# Side-chain substitutions in a minibinder against a Vibrio DUF6129 protein

The target is a DUF6129 domain-containing protein from Vibrio, or possibly one domain of it: MTTMDVVIVGEADIQQIGTVLEGLEYVDDDMISRMRLAYPHIRFTLCSEDDTGEREPYASYCGFDIHLVSSGAGACSLLTHNIEQCTGLVIALHEE

The starting design is a helical minibinder of 81 residues: SVEKLRRMAEQASLEMMAFLLHLLQILFPDDIEARRAGAPPSPHPTKRERNMDQMIEIYFEVEERYKKEKAEADARNGNHQ

In silico complex, binder last:
Amino acid sequence: MTTMDVVIVGEADIQQIGTVLEGLEYVDDDMISRMRLAYPHIRFTLCSEDDTGEREPYASYCGFDIHLVSSGAGACSLLTHNIEQCTGLVIALHEE
Amino acid sequence: SVEKLRRMAEQASLEMMAFLLHLLQILFPDDIEARRAGAPPSPHPTKRERNMDQMIEIYFEVEERYKKEKAEADARNGNHQ
Repeated sequence: MTTMDVVIVGEADIQQIGTVLEGLEYVDDDMISRMRLAYPHIRFTLCSEDDTGEREPYASYCGFDIHLVSSGAGACSLLTHNIEQCTGLVIALHEE
Repeated sequence: SVEKLRRMAEQASLEMMAFLLHLLQILFPDDIEARRAGAPPSPHPTKRERNMDQMIEIYFEVEERYKKEKAEADARNGNHQ
């Protein structure tokens, strides 16, 4: 049916996403919803940096951090720094 | 940040240009369509609006380059040979 329909999240793709969102000064649920519709094979999660704790982000921007998520062997999503394992992005909003 | 995006777009591969065009269209669909129809930018933009306007300029520049490079790639692949 679909040929090569998987959009592999590469380092350049993440940088494009982060750079565009940083330019908007804030990220809200509406933008995340639009991205989910456009990239249904990528999981986008919007949360507070408190929810990611002291974990090192994959990339930091003015106003938020991006963490990579993998679908580990179990049902749990795991934070990763390995782009090849990435199945989703967590956008962790900074306080204020 | 918008300057960083422009540099990224200038060095983008065909696939990365397609990804960027899709991303910007999803985030700014009404503004892109308004600009395509000839609407001018806001006369007194906020910082967010200025950044958006610059990203939309990048969108149209990349769209033009993408169409040209895609057509050249299709011709090189020889769909009729």

The site is mostly helical. Target residues Ile17, Val20, Leu24, Met31 and Met35 form a hydrophobic patch, bordered by Gln16, Thr19, Arg34, Ala38 and Tyr39. The binder lays helix 2 across this patch, helix 1 against target Thr19, and helix 4 along target Gly23 to Tyr26.

All structures and effects on binding described here are computed, so they are plausible estimates and not measurements. Each mutant is made from, and compared with, the best design so far, called the working design.

## L27V

The substitution L27V, in helix 2, is expected to help. Binder Leu27 touches only target Met31, whereas valine also meets target Val20 and Leu24. The shorter, branched side chain may let the helix settle closer to the patch. This mutant becomes the working design.

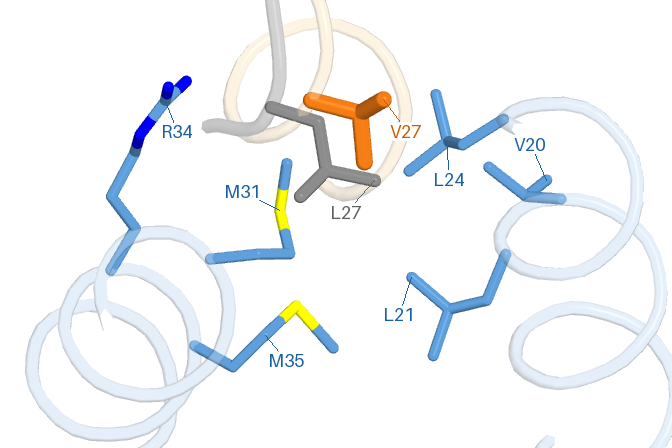
L27V, with the old side chain in gray, the new one in orange, and target residues including Val20, Leu24 and Met31 in blue. Each close-up shows one of several predicted models, with close polar atoms joined by dashes; the text goes by what most predictions agree on, which may be fewer bonds.

## L5F and L24V

Together, L5F and L24V greatly reduce predicted binding. In binder helix 1, Phe5 keeps the leucine's contacts with target Thr19 and Val20, but in helix 2, Val24 no longer reaches target Val20. Either the lost packing or the bulkier ring could be responsible, and neither substitution is kept.

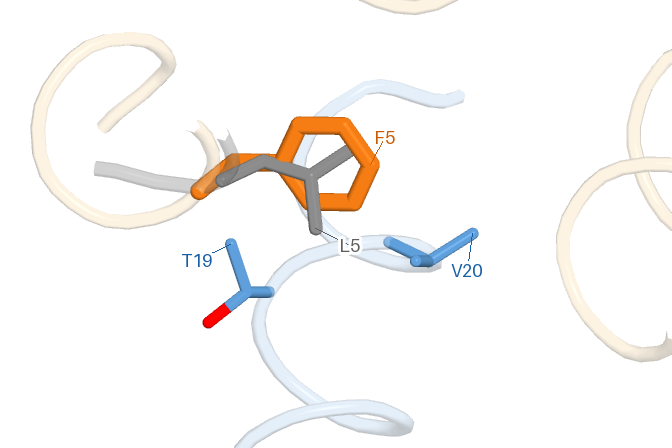
L5F beside target Thr19 and Val20.

## M55S

M55S is computed to be strongly unfavorable. Binder Met55, in helix 4, covers target Val20 and Gly23, and with serine there the binder cannot be placed reliably on the target. This working design seems to depend on that nonpolar cover, and the methionine stays.

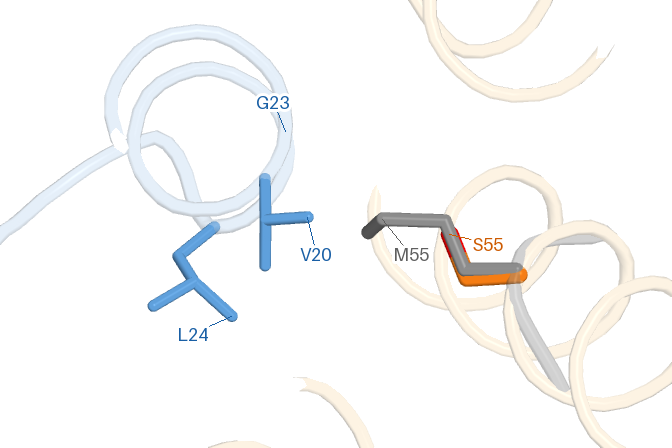
M55S laid onto the earlier design's pose, near target Val20, Gly23 and Leu24.

## K4R

With K4R, predicted binding is essentially unchanged. Binder Lys4 only grazes target Thr19, while arginine rests against it and forms a salt bridge with target Glu22. Charge pairs at an interface rim often gain little because water competes for them, which may apply here. Lysine is retained.

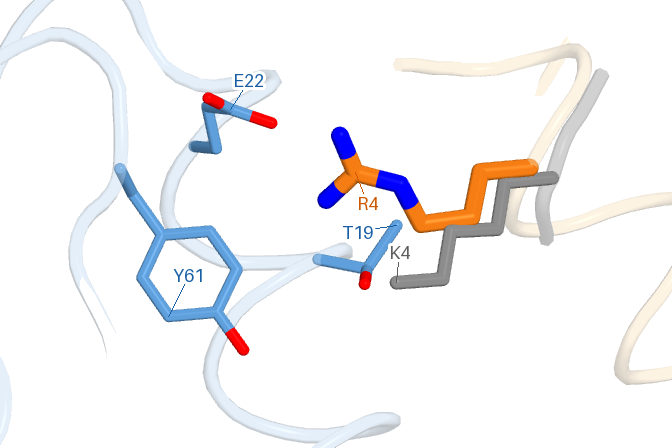
K4R with target Thr19, Glu22 and Tyr61.

## L20I

The L20I mutant is far inferior by the score and is set aside. Both isomers lie against target Gln16, but binder Leu5 loses its contact with target Thr19. Branching next to the backbone may disturb the seating of helices 1 and 2, though the contacts hardly explain so large an effect.

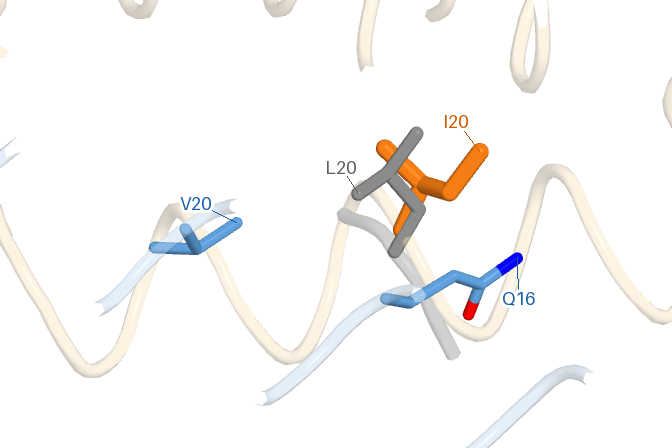
L20I near target Gln16 and Val20.

## M16L and L23F

Combining M16L with L23F is expected to hurt severely. Binder Met16 touches target Ala12, Asp13 and Gln16, while binder Leu23 nestles among target Gln16, Ile17, Val20 and Met35. The mutant has no dependable docked arrangement. A rigid ring may fit the central patch poorly, but the two effects cannot be separated, and both substitutions are dropped.

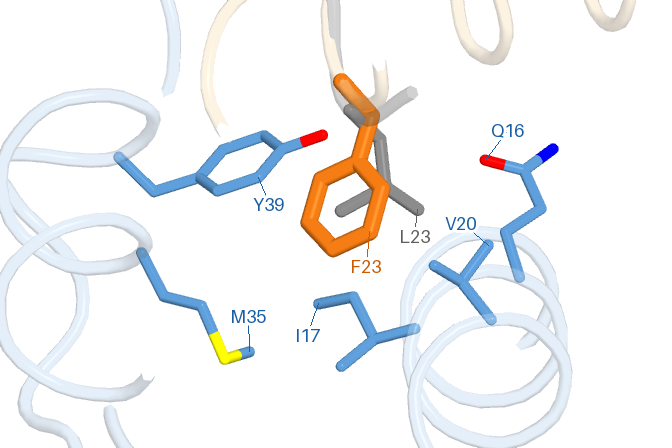
L23F among target Gln16, Ile17, Val20, Met35 and Tyr39.

## M16E and D31E

M16E with D31E improves predicted binding. Binder Glu16 stays against target Ala12 and trades the methionine's packing with target Asp13 and Gln16 for a backbone hydrogen bond to that glutamine. Binder position 31, in helix 3, has no lasting target contact before or after. Glutamate may suit the polar rim at 16, and it favors helices more than aspartate does at 31, so either could contribute. Both are carried forward.

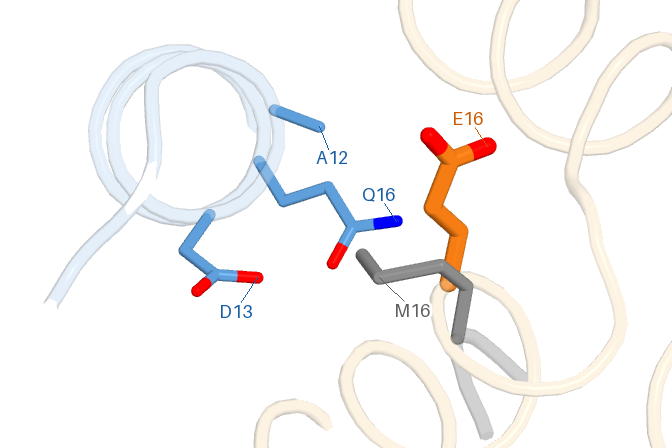
M16E beside target Ala12, Asp13 and Gln16.

## V27L

The reversal V27L is computed to be unfavorable. Binder Val27 contacts target Val20, Leu24 and Met31, whereas leucine leans on target Arg34, keeping the backbone hydrogen bond to it. Some contacts form elsewhere, but those with target Ala12, Asp13 and Gln15 loosen. Valine again appears to fit the patch better in this setting, and it remains.

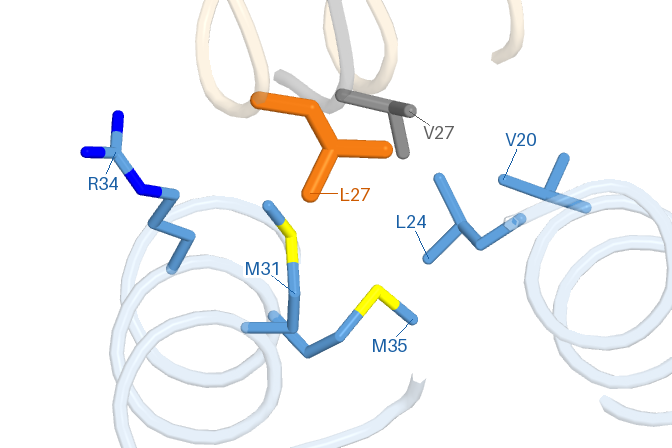
V27L with target Val20, Leu24, Met31, Arg34 and Met35.

## F19Q, I26A and V27L

The triple mutant F19Q, I26A and V27L is superior by the score. Binder Phe19 lies against target Asp13, Gln16, Ile17 and Tyr39, while glutamine merely brushes the rim. Binder Ala26 keeps target Ala38 but releases target Arg34, which now packs with binder Leu27 and forms a salt bridge with binder Glu31. That leucine also reaches target Met35.

Since V27L alone is unfavorable, the benefit presumably depends on one or both of its companions, whose smaller side chains may let helix 2 reseat. All three enter the working design.

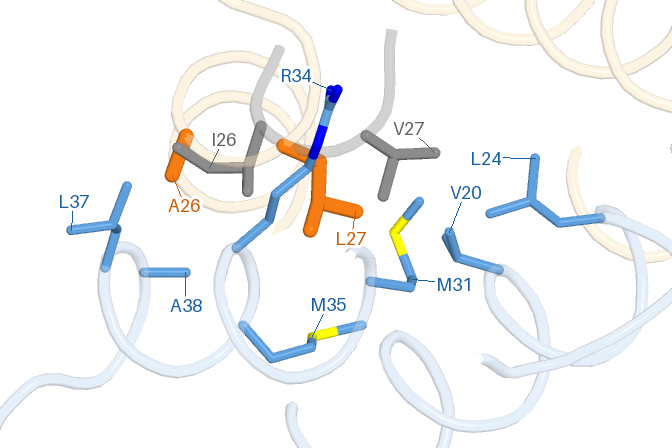
V27L and I26A near target Met31, Arg34, Met35 and Ala38.

## E16D and M55A

E16D plus M55A leaves predicted binding about the same. Binder Asp16 preserves the backbone hydrogen bond to target Gln16. Binder Met55 spans target Val20, Gly23 and Leu24, and alanine only skims the last. New contacts from binder Ser1 and Val2 to target Glu25 and Gly23, respectively, may compensate. The working design stands.

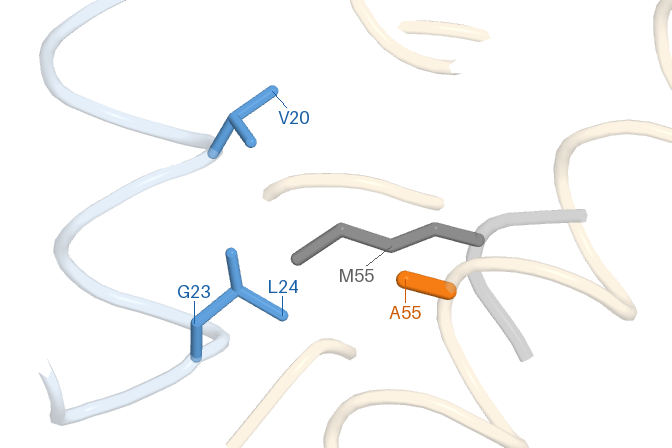
M55A opposite target Val20, Gly23 and Leu24.

## L23Y and M55Y

Introducing both L23Y and M55Y sharply reduces predicted binding. Binder Tyr23 keeps target Tyr39 but gives up the leucine's contacts with target Gln16, Ile17 and Met35. Binder Tyr55 retains the methionine's partners and adds hydrogen bonds to the target backbone. This points toward position 23, where a large ring with a hydroxyl may be hard to bury, without proving it. Neither tyrosine is kept.

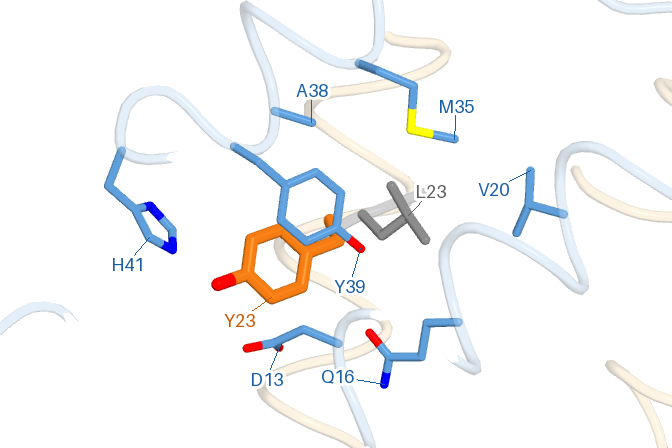
L23Y with target Gln16, Val20, Met35 and Tyr39.

## M8T, L27Y and M55I

The set M8T, L27Y and M55I is computed to be highly unfavorable. Binder Met8 stretches over target Gln15, Gln16 and Thr19, but threonine scarcely reaches the first, and binder Ile55 holds only target Leu24. Binder Tyr27 adds target Val20, Met31 and Ala38 to the leucine's partners. Wider contact at one position apparently does not ensure a better design, and all three are discarded.

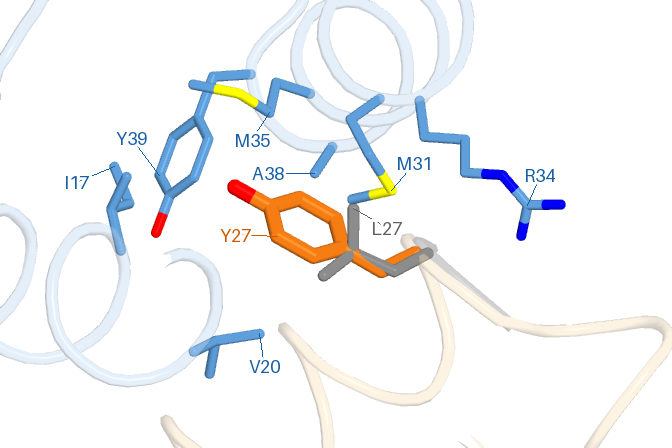
L27Y among target Val20, Met31, Arg34, Met35 and Ala38.

## K4E, L20Y and L27I

K4E, L20Y and L27I are jointly expected to hurt. Reversing the charge of binder Lys4 removes the salt bridge it now makes with target Glu22, and binder Tyr20 loses the leucine's packing against target Gln16. These losses may outweigh the contact that binder Ile27 gains with target Met31. The mutant is not adopted.

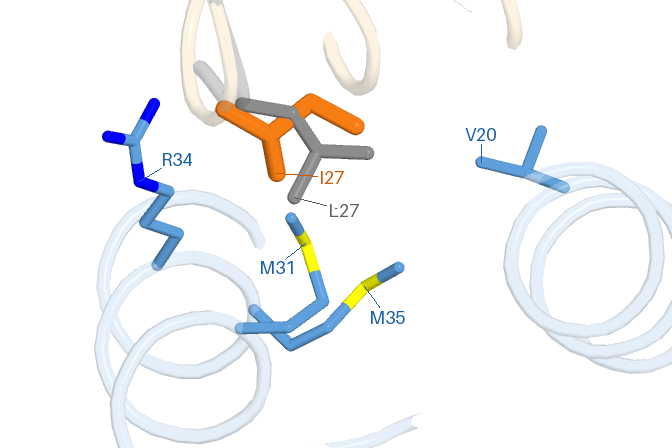
L27I near target Val20, Met31, Arg34 and Met35.

## A26S and M55S

The pair A26S and M55S is computed to be roughly neutral and is not carried forward. Binder Ser26 touches target Ala38 as alanine does, while binder Ser55 keeps only a faint contact with target Leu24. As in the Ala55 mutant, binder Ser1 and Val2 engage the target. This may explain why a substitution so damaging in an earlier background is tolerated here.

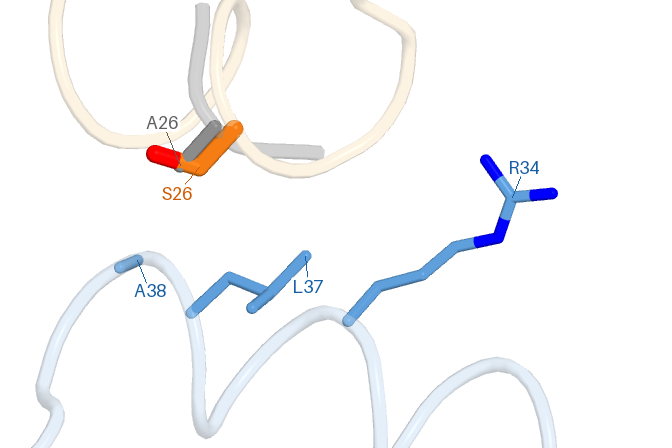
A26S beside target Arg34, Leu37 and Ala38.

## L5G and L20Q

With L5G and L20Q, predicted binding is much reduced. Binder Gly5 has no side chain to replace the leucine's contacts with target Thr19 and Val20, and binder Gln20 hardly meets target Gln16. The binder shifts, and its Lys4 and Met8 also lose contacts, suggesting that one or both leucines help hold helix 1 in place. Both leucines stay.

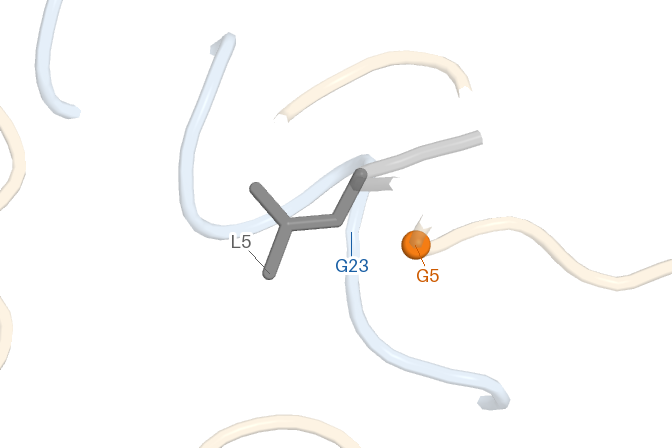
L5G near target Gly23, with the old binder laid onto the new pose.

## Q19R and Q54E

The mutant carrying Q19R and Q54E is about level with the working design by the score. Binder Arg19 turns the glutamine's glancing contact with target Asp13 into a salt bridge, while binder position 54 has no persistent target contact in either form. As with K4R, an extra charge pair at the rim brings no evident gain, and neither substitution is adopted.

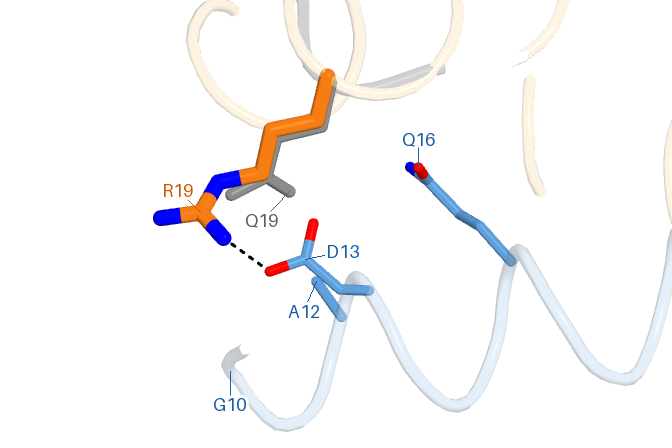
Q19R with target Ala12, Asp13 and Gln16.

## The final design

The best design of the series is: SVEKLRRMAEQASLEEMAQLLHLLQALFPDEIEARRAGAPPSPHPTKRERNMDQMIEIYFEVEERYKKEKAEADARNGNHQ

It differs from the start by M16E, F19Q, I26A and D31E, with position 27 back at leucine, and its predicted binding is greatly improved.

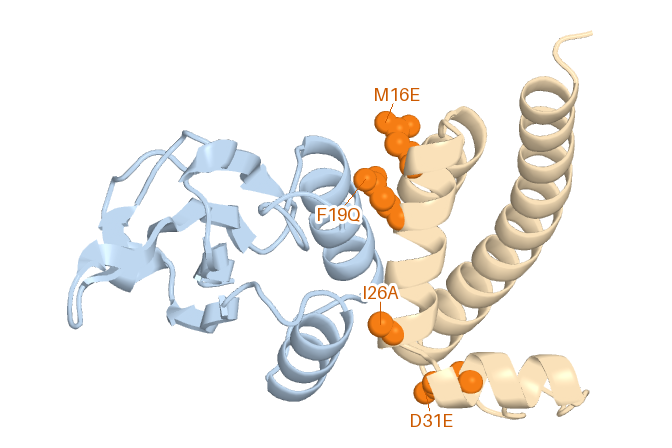
The final complex, with the target in pale blue, the binder in pale orange, and the side chains that differ from the start as orange spheres.

## What the target wants from a binder

The predictions favor an aliphatic center. Binder Leu23 sits against target Ile17 and Met35, binder Leu20 against target Gln16, and binder Leu5 and Met8 around target Thr19. Even isoleucine is a poor replacement at binder position 20. Aromatic rings at 20 or 23 and shorter side chains at 5, 8 or 24 are also best avoided, although each appears only in combination.

Other binder positions depend on context. Valine is preferred to leucine at 27 alongside Phe19 and Ile26, but the best design pairs Leu27 with the smaller Gln19 and Ala26. Methionine is the safest choice at 55, covering target Val20, Gly23 and Leu24. Small residues there are tolerated only in mutants whose N-terminus also engages the target.

At the rim, the predictions favor polar binder residues: Glu16 near target Gln16, Glu31 facing target Arg34, and a positive charge at 4 facing target Glu22. Binder Lys47 and Arg48, never varied, pair with target Glu25 and Asp28. Adding further salt bridges at the edge offers little expected benefit.